Nanobody mutants against a Flavobacterium DUF6705 family protein

The target is a DUF6705 family protein from Flavobacterium, possibly a single domain of it: MKKIIILFILLGFACKAQTPIYPIRENRPSSKAVDNSYSKDTFNDFDMFTGTWVHTDGNKEFKITFQKKLMFYNDVTKMYEDKLVGEYIYKVNGTEEVNTISNLNCADPYNNNITSERVMLDNNSYPLCPSCDDLNDFRIRFYFTQPGREYIFASLAAKHYQVNNIEYLDVFIWTRTSMTTDPNDPKYLSVPVFTYLTFVKE

The starting nanobody, numbered sequentially rather than by an antibody scheme: QVQLVESGGGLVQPRGSLRLSCAASGFTFFLAYLSWYRQAPGKEREMVSTISMFEKFINYSDSVKGRFTISRDNAKNTVYLHMNSLKPEDTAVYYCNALTRDYNPWGQGTQVTVSS

Co-folded model of the target and the binder:
Amino acid sequence: MKKIIILFILLGFACKAQTPIYPIRENRPSSKAVDNSYSKDTFNDFDMFTGTWVHTDGNKEFKITFQKKLMFYNDVTKMYEDKLVGEYIYKVNGTEEVNTISNLNCADPYNNNITSERVMLDNNSYPLCPSCDDLNDFRIRFYFTQPGREYIFASLAAKHYQVNNIEYLDVFIWTRTSMTTDPNDPKYLSVPVFTYLTFVKE
Amino acid sequence: QVQLVESGGGLVQPRGSLRLSCAASGFTFFLAYLSWYRQAPGKEREMVSTISMFEKFINYSDSVKGRFTISRDNAKNTVYLHMNSLKPEDTAVYYCNALTRDYNPWGQGTQVTVSS
């Protein structure tokens, strides 16, 4: 009898201590936020994006490293979140135009230069995806920043796929507007924008 | 309902101070770029100050640098403009603007008048 009572007490604690879990695929609006809930990658969608990915185009090399940051507590929304974050290197003629890799392990995923925002479950939103169709259109949308150019509001979308067991990302980076009025501020990101880039897993 | 509401405008003497507030609702505030603009009679609307999400970028127009300070309180969904050393040329309607992935709303504005 004591072991059964202890088990019910422990089960009661687990049930009462358990926070609501919402899959990230639901794309829940912030208006439905629940304190201490967990926005979780329940399908392990982030796993296929992790690692280091390389795009080469003549004398240009673009590397992105993606990493998971699980169960981050966001003290603004009062929620736990799974995030996919990234940092990058862009080289032209062997010279690093930008390198953000040292920031990969920062504690707050919103301080990473690539930070997951939401999933894209169709091909009805910008940017349209040429390699997508109604059955295979899963993508992740990210905030994208370049240090020293944070006045440029930028985004990244990525789609994972395999061909003959080789893993690829189709990546599209775009900008909406620039929030600077200083004529000495660079107007553009250093990386390619408004074009699809195919990355191969290292 | 996406909304921005400015407050804190009024009449002030030269070299005086004001704090403008802009309360936001209906979008994810901490992921927004927040800006103050102003428009004087007969002039085009001009940017005054911008603060990015995570405060990684803060900008001021040359006419207000060193006198105005933008700040945000993500817990209260509010952006502020602290205006010091006010001049008659600061007289304008001040507008709050937000930029997110989905929305780019404007407030209705608050009048600031600096007497000469």
């Amino acid at each position: 009898m004591k072991k059964i009572i202890i088990l019910f007490i422990l089960l009661g604690f687990a049930c009462k201590a358990q926070t609501p879990i919402y899959p990230i695929r639901e794309n829940r609006p912030s208006s439905k936020a629940v304190d201490n809930s967990y926005s979780k990658d329940t399908f392990n969608d982030f796993d296929m994006f992790t690692g280091t990915w390389v795009h080469t185009d003549g004398n240009k090399e673009f590397k992105i490293t993606f990493q998971k940051k699980l169960m981050f507590y966001n003290d603004v929304t009062k929620m736990y979140e799974d995030k996919l974050v990234g940092e990058y290197i862009y080289k032209v003629n062997g010279t690093e135009e930008v390198n953000t890799i040292s920031n990969l392990n920062c504690a707050d995923p919103y301080n990473n230069n690539i930070t997951s925002e939401r999933v894209m479950l169709d091909n009805n939103s910008y940017p349209l995806c040429p390699s997508c169709d109604d059955l295979n259109d899963f993508r992740i949308r990210f905030y994208f920043t370049q240090p020293g150019r944070e006045y440029i509001f930028a985004s990244l979308a990525a789609k994972h796929y395999q061909v003959n067991n080789i893993e690829y990302l189709d990546v599209f980076i775009w900008t909406r507007t620039s929030m600077t009025t200083d004529p000495n501020d660079p107007k553009y990101l250093s990386v390619p924008v408004f074009t699809y880039l195919t990355f191969v897993k290292e | 309902q996406v909304q921005l509401v400015e407050s804190g405008g009024g009449l002030v003497q030269p070299r005086g101070s004001l704090r403008l507030s802009c309360a936001a609702s209906g979008f994810t505030f901490f992921l927004a770029y927040l800006s103050w603009y102003r428009q004087a009679p007969g002039k085009e609307r001009e940017m005054v100050s911008t603060i990015s999400m995570f405060e990684k970028f803060i900008n001021y127009s040359d006419s207000v640098k060193g006198r105005f300070t933008i700040s945000r309180d993500n817990a209260k969904n509010t952006v502020y403009l602290h205006m010091n050393s006010l001049k008659p040329e600061d007289t304008a309607v001040y507008y709050c603007n937000a930029l997110t992935r989905d929305y780019n709303p404007w407030g209705q504005g608050t009048q600031v008048t600096v007497s000469s």

All structures here are computed rather than measured, as is every verdict on whether a mutation strengthens, weakens or maintains binding.

1. In the binder's CDR2, Thr50 rests against target Met179 and Met53 against target Tyr143 and Phe153, while Asp102 in CDR3 only grazes target Arg118, Arg141 and Arg176. Does T50I+M53V+D102Q make this a better binder? No, it is predicted to be far worse, and the starting nanobody remains the working design. The mutant cannot be placed reliably on the target. Shortened reach at position 53 or lost charge at 102 could matter, but the three mutations cannot be judged separately.

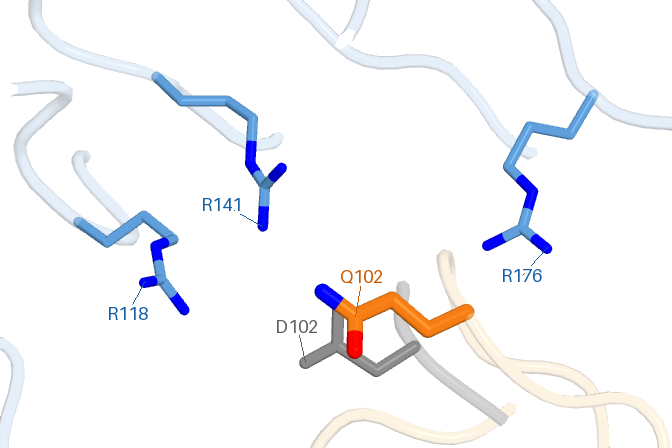
D102Q near target Arg118, Arg141 and Arg176, with the old side chain in gray, the new one in orange and target residues in blue. Throughout, dashed lines are the polar contacts of just the one model drawn; the text goes by what most predictions agree on, which may be fewer bonds.

2. The binder's Arg101, in CDR3, forms a salt bridge with target Glu117, lies against Tyr143 and Phe153, and hydrogen-bonds to Ser155 and the Ala154 backbone. Its own backbone bonds to target Arg176, and its charge sits near target Arg141. Which way does R101S shift affinity? Upward: affinity is predicted to rise, and R101S enters the working design. Serine keeps only a hydrogen bond to Glu117 and the backbone bond to Arg176. Removing a bulky positive group from beside Arg141 probably outweighs the lost contacts.

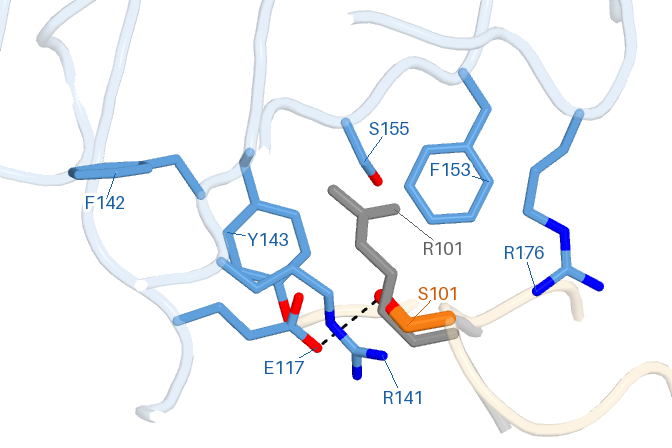
R101S among target Glu117, Arg141, Tyr143, Phe153, Ser155 and Arg176.

3. In the working design, Asn59 of CDR2 makes only slight contact with the target loop of Met179, Thr180 and Thr181. Is there any binding benefit from N59Q? No benefit and no harm are predicted, so Asn59 stays. The longer glutamine lies against Thr180 and hydrogen-bonds to both threonines, including the Thr181 backbone. These bonds may simply replace bonds to water, leaving little net gain.

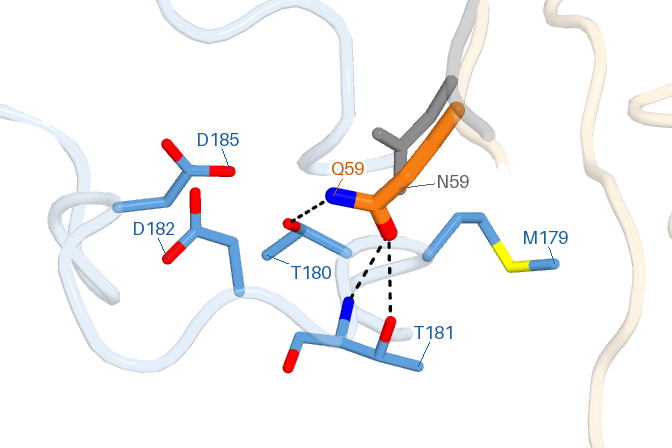
N59Q beside target Met179, Thr180 and Thr181.

4. Phe30, in the binder's CDR1, nestles against target Val76, Thr77 and Tyr110. Does F30E make the nanobody bind better? No, it is predicted to bind far worse, and the mutation is dropped. No dependable model of the complex emerges. The likely reason is that this largely nonpolar patch suits an aromatic ring, whereas glutamate would have to shed water with no positive partner to compensate.

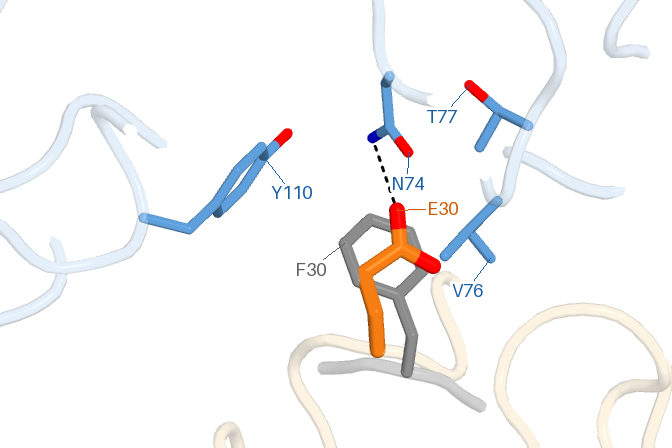
F30E facing target Asn74, Val76, Thr77 and Tyr110.

5. The binder's Ser101 hydrogen-bonds to target Glu117 through its side chain and to target Arg176 through its backbone. In which direction does S101G move affinity? Downward: affinity is predicted to fall, so serine is retained. Glycine preserves the Arg176 bond but has nothing to offer Glu117, and it may also loosen CDR3. Since serine outperforms both arginine and glycine, the site seems to want a small side chain that can still donate a hydrogen bond.

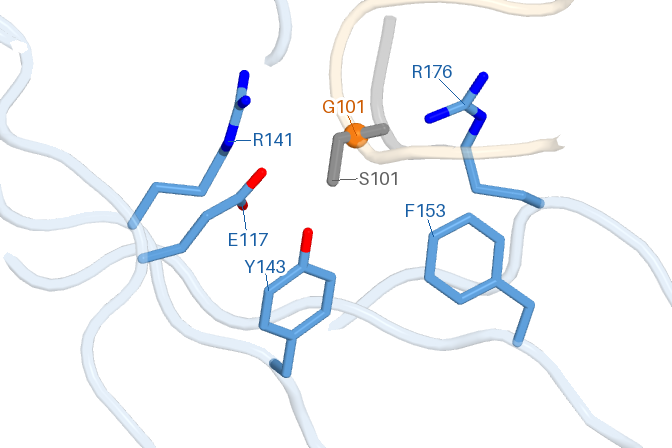
S101G with target Glu117, Arg141, Tyr143, Phe153 and Arg176.

6. With serine as its neighbor, the binder's Asp102 forms salt bridges with target Arg118 and Arg141, though it also lies near the negative Glu117. Does D102W bring any binding benefit? None: it is a large predicted liability and is set aside. The modelling finds no convincing bound arrangement. Tryptophan cannot form either salt bridge, and its large ring probably fits poorly among these charged strand residues.

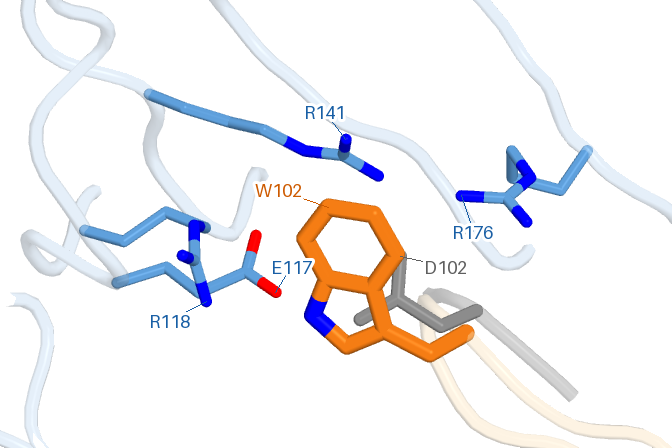
D102W near target Glu117, Arg118, Arg141 and Arg176.

7. In CDR2, the binder's Lys56 touches target Asn111 and Glu150 and hydrogen-bonds to the Asn111 backbone, while its Phe57 lies across target Glu150, Tyr151, Met179 and Thr180. The binder's Asp102 pairs with target Arg118 and Arg141. Is K56M+F57N+D102N a better binder? No, it is predicted to be a far worse one, and the working design stands. Its position on the target is too uncertain to yield contacts. It gives up two charges and an aromatic ring at once, and any of these losses could contribute.

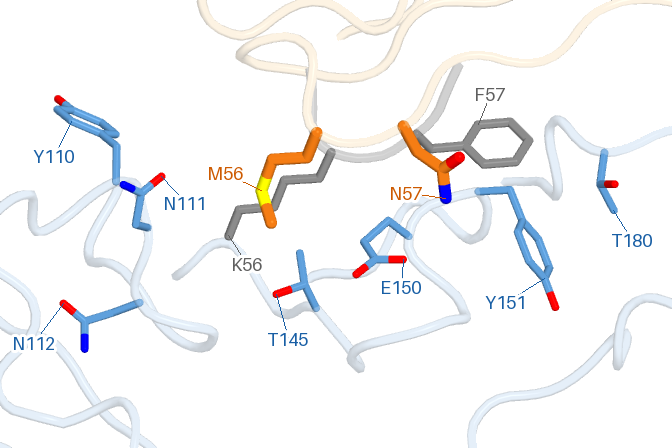
F57N and K56M, overlaid on the working design's pose, with target Asn111, Glu150, Tyr151 and Thr180.

8. The binder's Asp102 still holds its salt bridges to target Arg118 and Arg141. Which way does D102N alone shift affinity? Downward: the prediction is weaker binding, and aspartate stays. Asparagine only brushes Arg118, Arg141 and Arg176. Because it is nearly the same shape as aspartate, the missing charge is the likely cause. The drop is smaller than in mutant 7, suggesting that K56M, F57N or both add harm there.

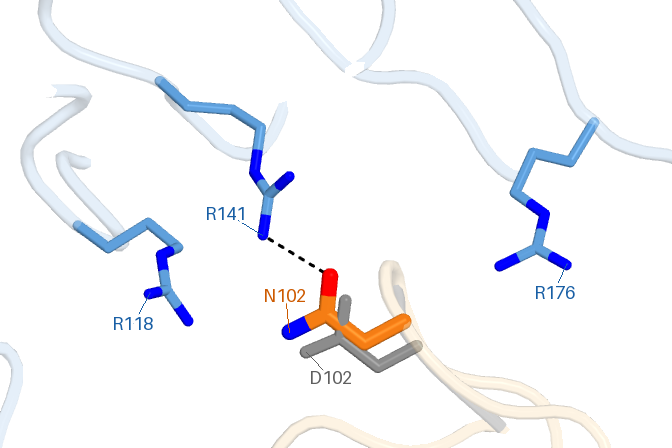
D102N beside target Arg118, Arg141 and Arg176.

9. The binder's Tyr33, in CDR1, hydrogen-bonds to the backbone of target Glu150 and leans on Tyr151, Phe153 and Met179. Its Phe57 covers target Glu150, Tyr151, Met179 and Thr180, and its Thr100, in CDR3, makes a backbone bond to target Arg176. Is any benefit expected from Y33K+F57W+T100Y? None: the combination is a severe predicted liability and is discarded. No trustworthy complex is obtained. A charge among nonpolar residues or crowding by the bigger side chains could be responsible, but no single mutation can be blamed.

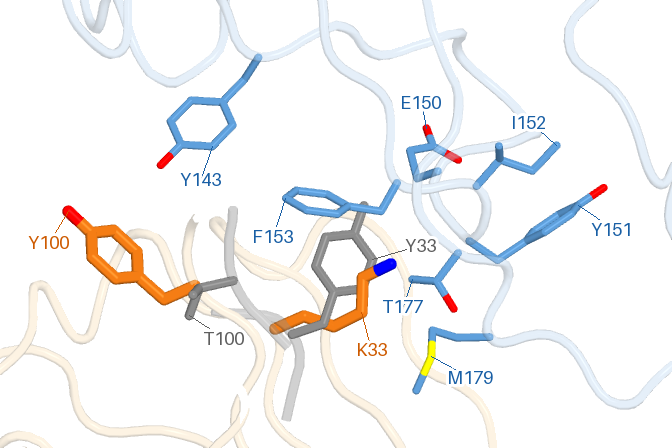
Y33K and T100Y with target Glu150, Tyr151, Phe153, Thr177 and Met179.

10. The binder's Tyr33 retains its bond to the target's Glu150 backbone and its contacts with Tyr151, Phe153 and Met179. Does Y33N improve the binder? Yes, it is predicted to bind better, and Y33N joins R101S in the working design. Asparagine touches only Met179, which the binder's Ser52 now also reaches. The contacts alone do not explain the gain, though a small, neutral side chain may let the surfaces settle together more comfortably.

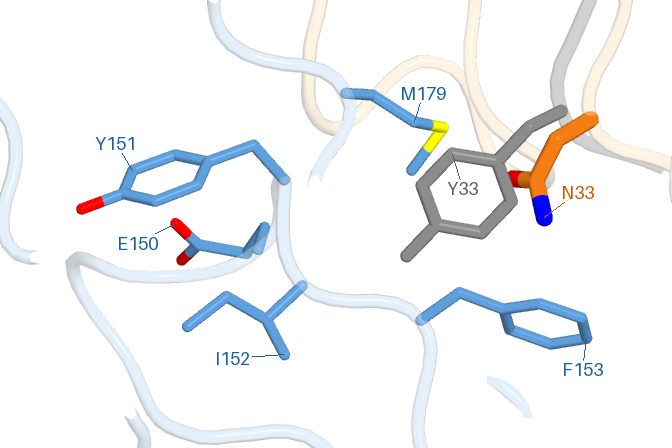
Y33N opposite target Glu150, Tyr151, Phe153 and Met179.

11. The binder's Phe57 spans two target loops, touching Glu150 and Tyr151 in one and Met179 and Thr180 in the other. In which direction does F57V move affinity? Downward: it is predicted to drop, and phenylalanine is kept. Valine reaches only Glu150 and Tyr151, and a hydrogen bond that the binder's Asn59 makes to target Thr181 in this design disappears. Valine is probably too small to bridge the loops.

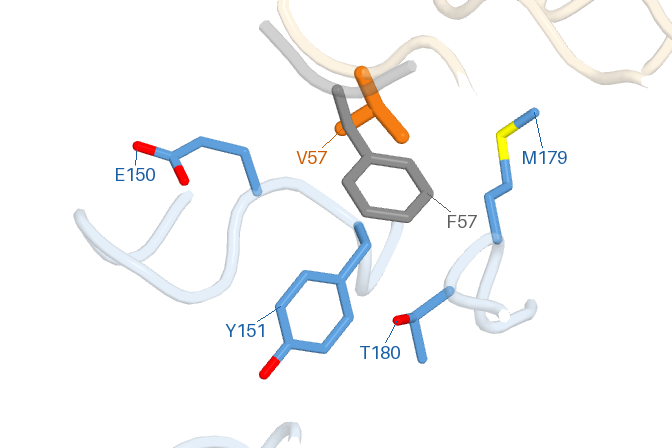
F57V with target Glu150, Tyr151, Met179 and Thr180.

12. The ring of the binder's Phe30 sits against target Val76, Thr77 and Tyr110. Does F30Y offer any binding benefit? Neither benefit nor harm is predicted, so the working design is unchanged. Tyrosine preserves these contacts and adds a hydrogen bond to Tyr110. Taken with the F30E result, this suggests that the ring does the work and the hydroxyl is merely tolerated.

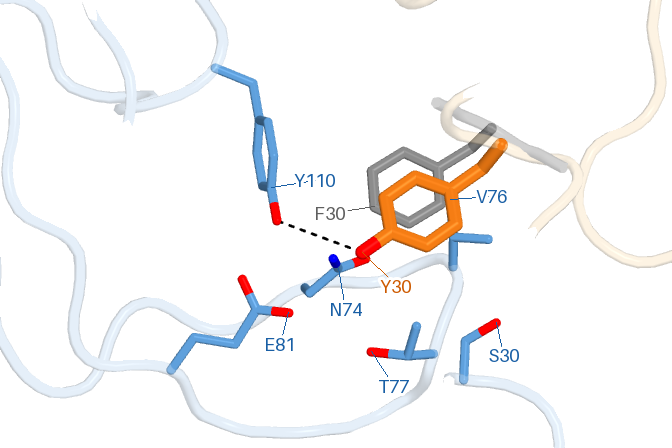
F30Y against target Val76, Thr77 and Tyr110.

13. Ser52, in the binder's CDR2, touches target Met179. Does S52D make a better binder? No, it makes a far worse one in the prediction, and serine remains. Aspartate still touches Met179, while the binder's Phe54 gains contacts with target Tyr143 and Thr145 and its Ser101 gains a hydrogen bond to target Arg176. These additions do not account for the decline. A plausible cause is the cost of burying a negative charge against methionine, with target Glu150 nearby.

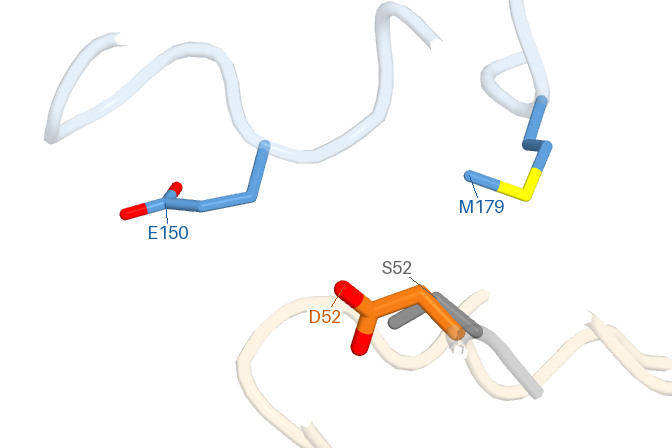
S52D near target Glu150 and Met179.

14. The binder's Phe57 continues to link target Glu150 and Tyr151 with Met179 and Thr180. Which way does F57M shift affinity? Downward: weaker binding is predicted, and the mutation is not kept. Methionine, like valine, touches only Glu150 and Tyr151. The binder also loses its Ser52 contact with target Met179 and its Asn59 bond to target Thr181. In return, its Lys56 gains contacts with target Asn111 and Asn112, and its Leu99 with target Met179, apparently too little to compensate. Holding both loops seems to take a broad, flat ring as well as nonpolar character.

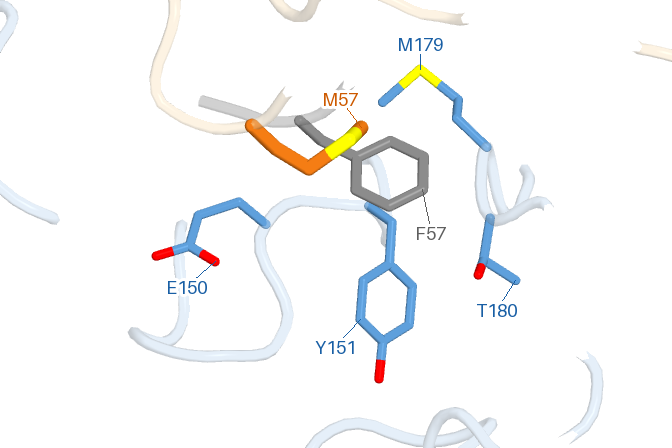
F57M among target Glu150, Tyr151, Met179 and Thr180.

15. In the binder's CDR1, Thr28 touches and hydrogen-bonds to target Ser30, and Leu31 rests on target Tyr143. In CDR2, Lys56 now touches just target Glu150. Is there any binding benefit from T28S+L31V+K56R? Yes, a benefit is predicted, and all three mutations enter the working design. Ser28 bonds to both the side chain and backbone of Ser30, and Val31 keeps the Tyr143 contact. Arg56 stays against Glu150 while hydrogen-bonding to target Thr145 and the backbones of Tyr110 and Asn112. The binder's Phe54 gains contact with target Tyr143, and its Phe30 loses target Thr77. Arginine's ability to donate several bonds is an attractive explanation, but the credit cannot be divided among the three.

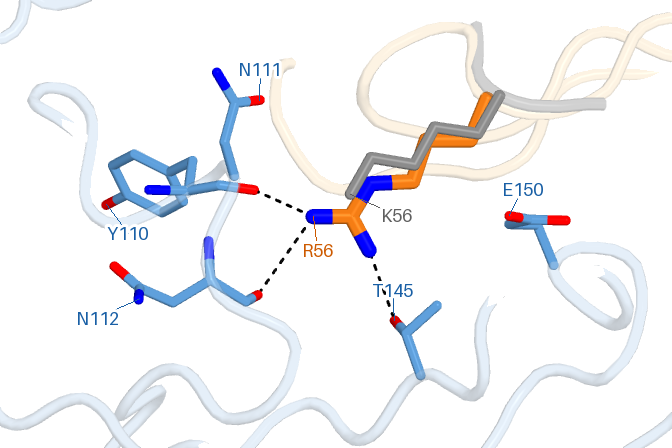
K56R with target Tyr110, Asn111, Asn112, Thr145 and Glu150.

The best design overall carries T28S+L31V+Y33N+K56R+R101S. It has a confidently modelled interface and is predicted to bind far better than the starting nanobody.

Its sequence is: QVQLVESGGGLVQPRGSLRLSCAASGFSFFVANLSWYRQAPGKEREMVSTISMFERFINYSDSVKGRFTISRDNAKNTVYLHMNSLKPEDTAVYYCNALTSDYNPWGQGTQVTVSS

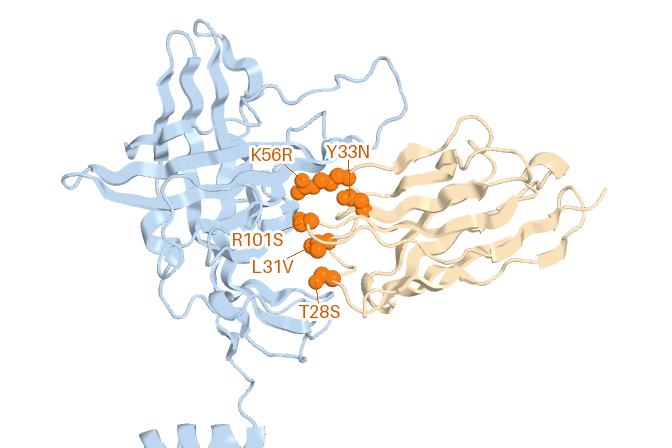
The whole final complex, with the target in pale blue, the binder in pale orange and the side chains that differ from the start as orange spheres.

For this target, the predictions favor aromatic rings at two binder positions: phenylalanine or tyrosine at 30, against target Val76 and Tyr110, and phenylalanine at 57, bridging target Tyr151 and the Met179 loop. The binder's Val31, Met53, Phe54 and Leu99 add nonpolar contact around target Tyr143 and Phe153, though none is tested alone. In CDR3, the predictions favor serine at 101 for target Glu117 and a negative charge at 102 for target Arg118 and Arg141. Beside target Met179 they favor small, neutral side chains, namely the binder's Asn33 and Ser52. Ser28 and Arg56 supply hydrogen bonds but are supported only as a set with Val31.

The predictions argue against acidic residues at binder positions 30 and 52, arginine or glycine at 101, valine or methionine at 57, and loss of the charge at 102. Extra contacts are no guarantee: added hydrogen bonds at 30 and 59 leave predicted binding about the same, while R101S and Y33N improve it even as those side chains touch less of the target.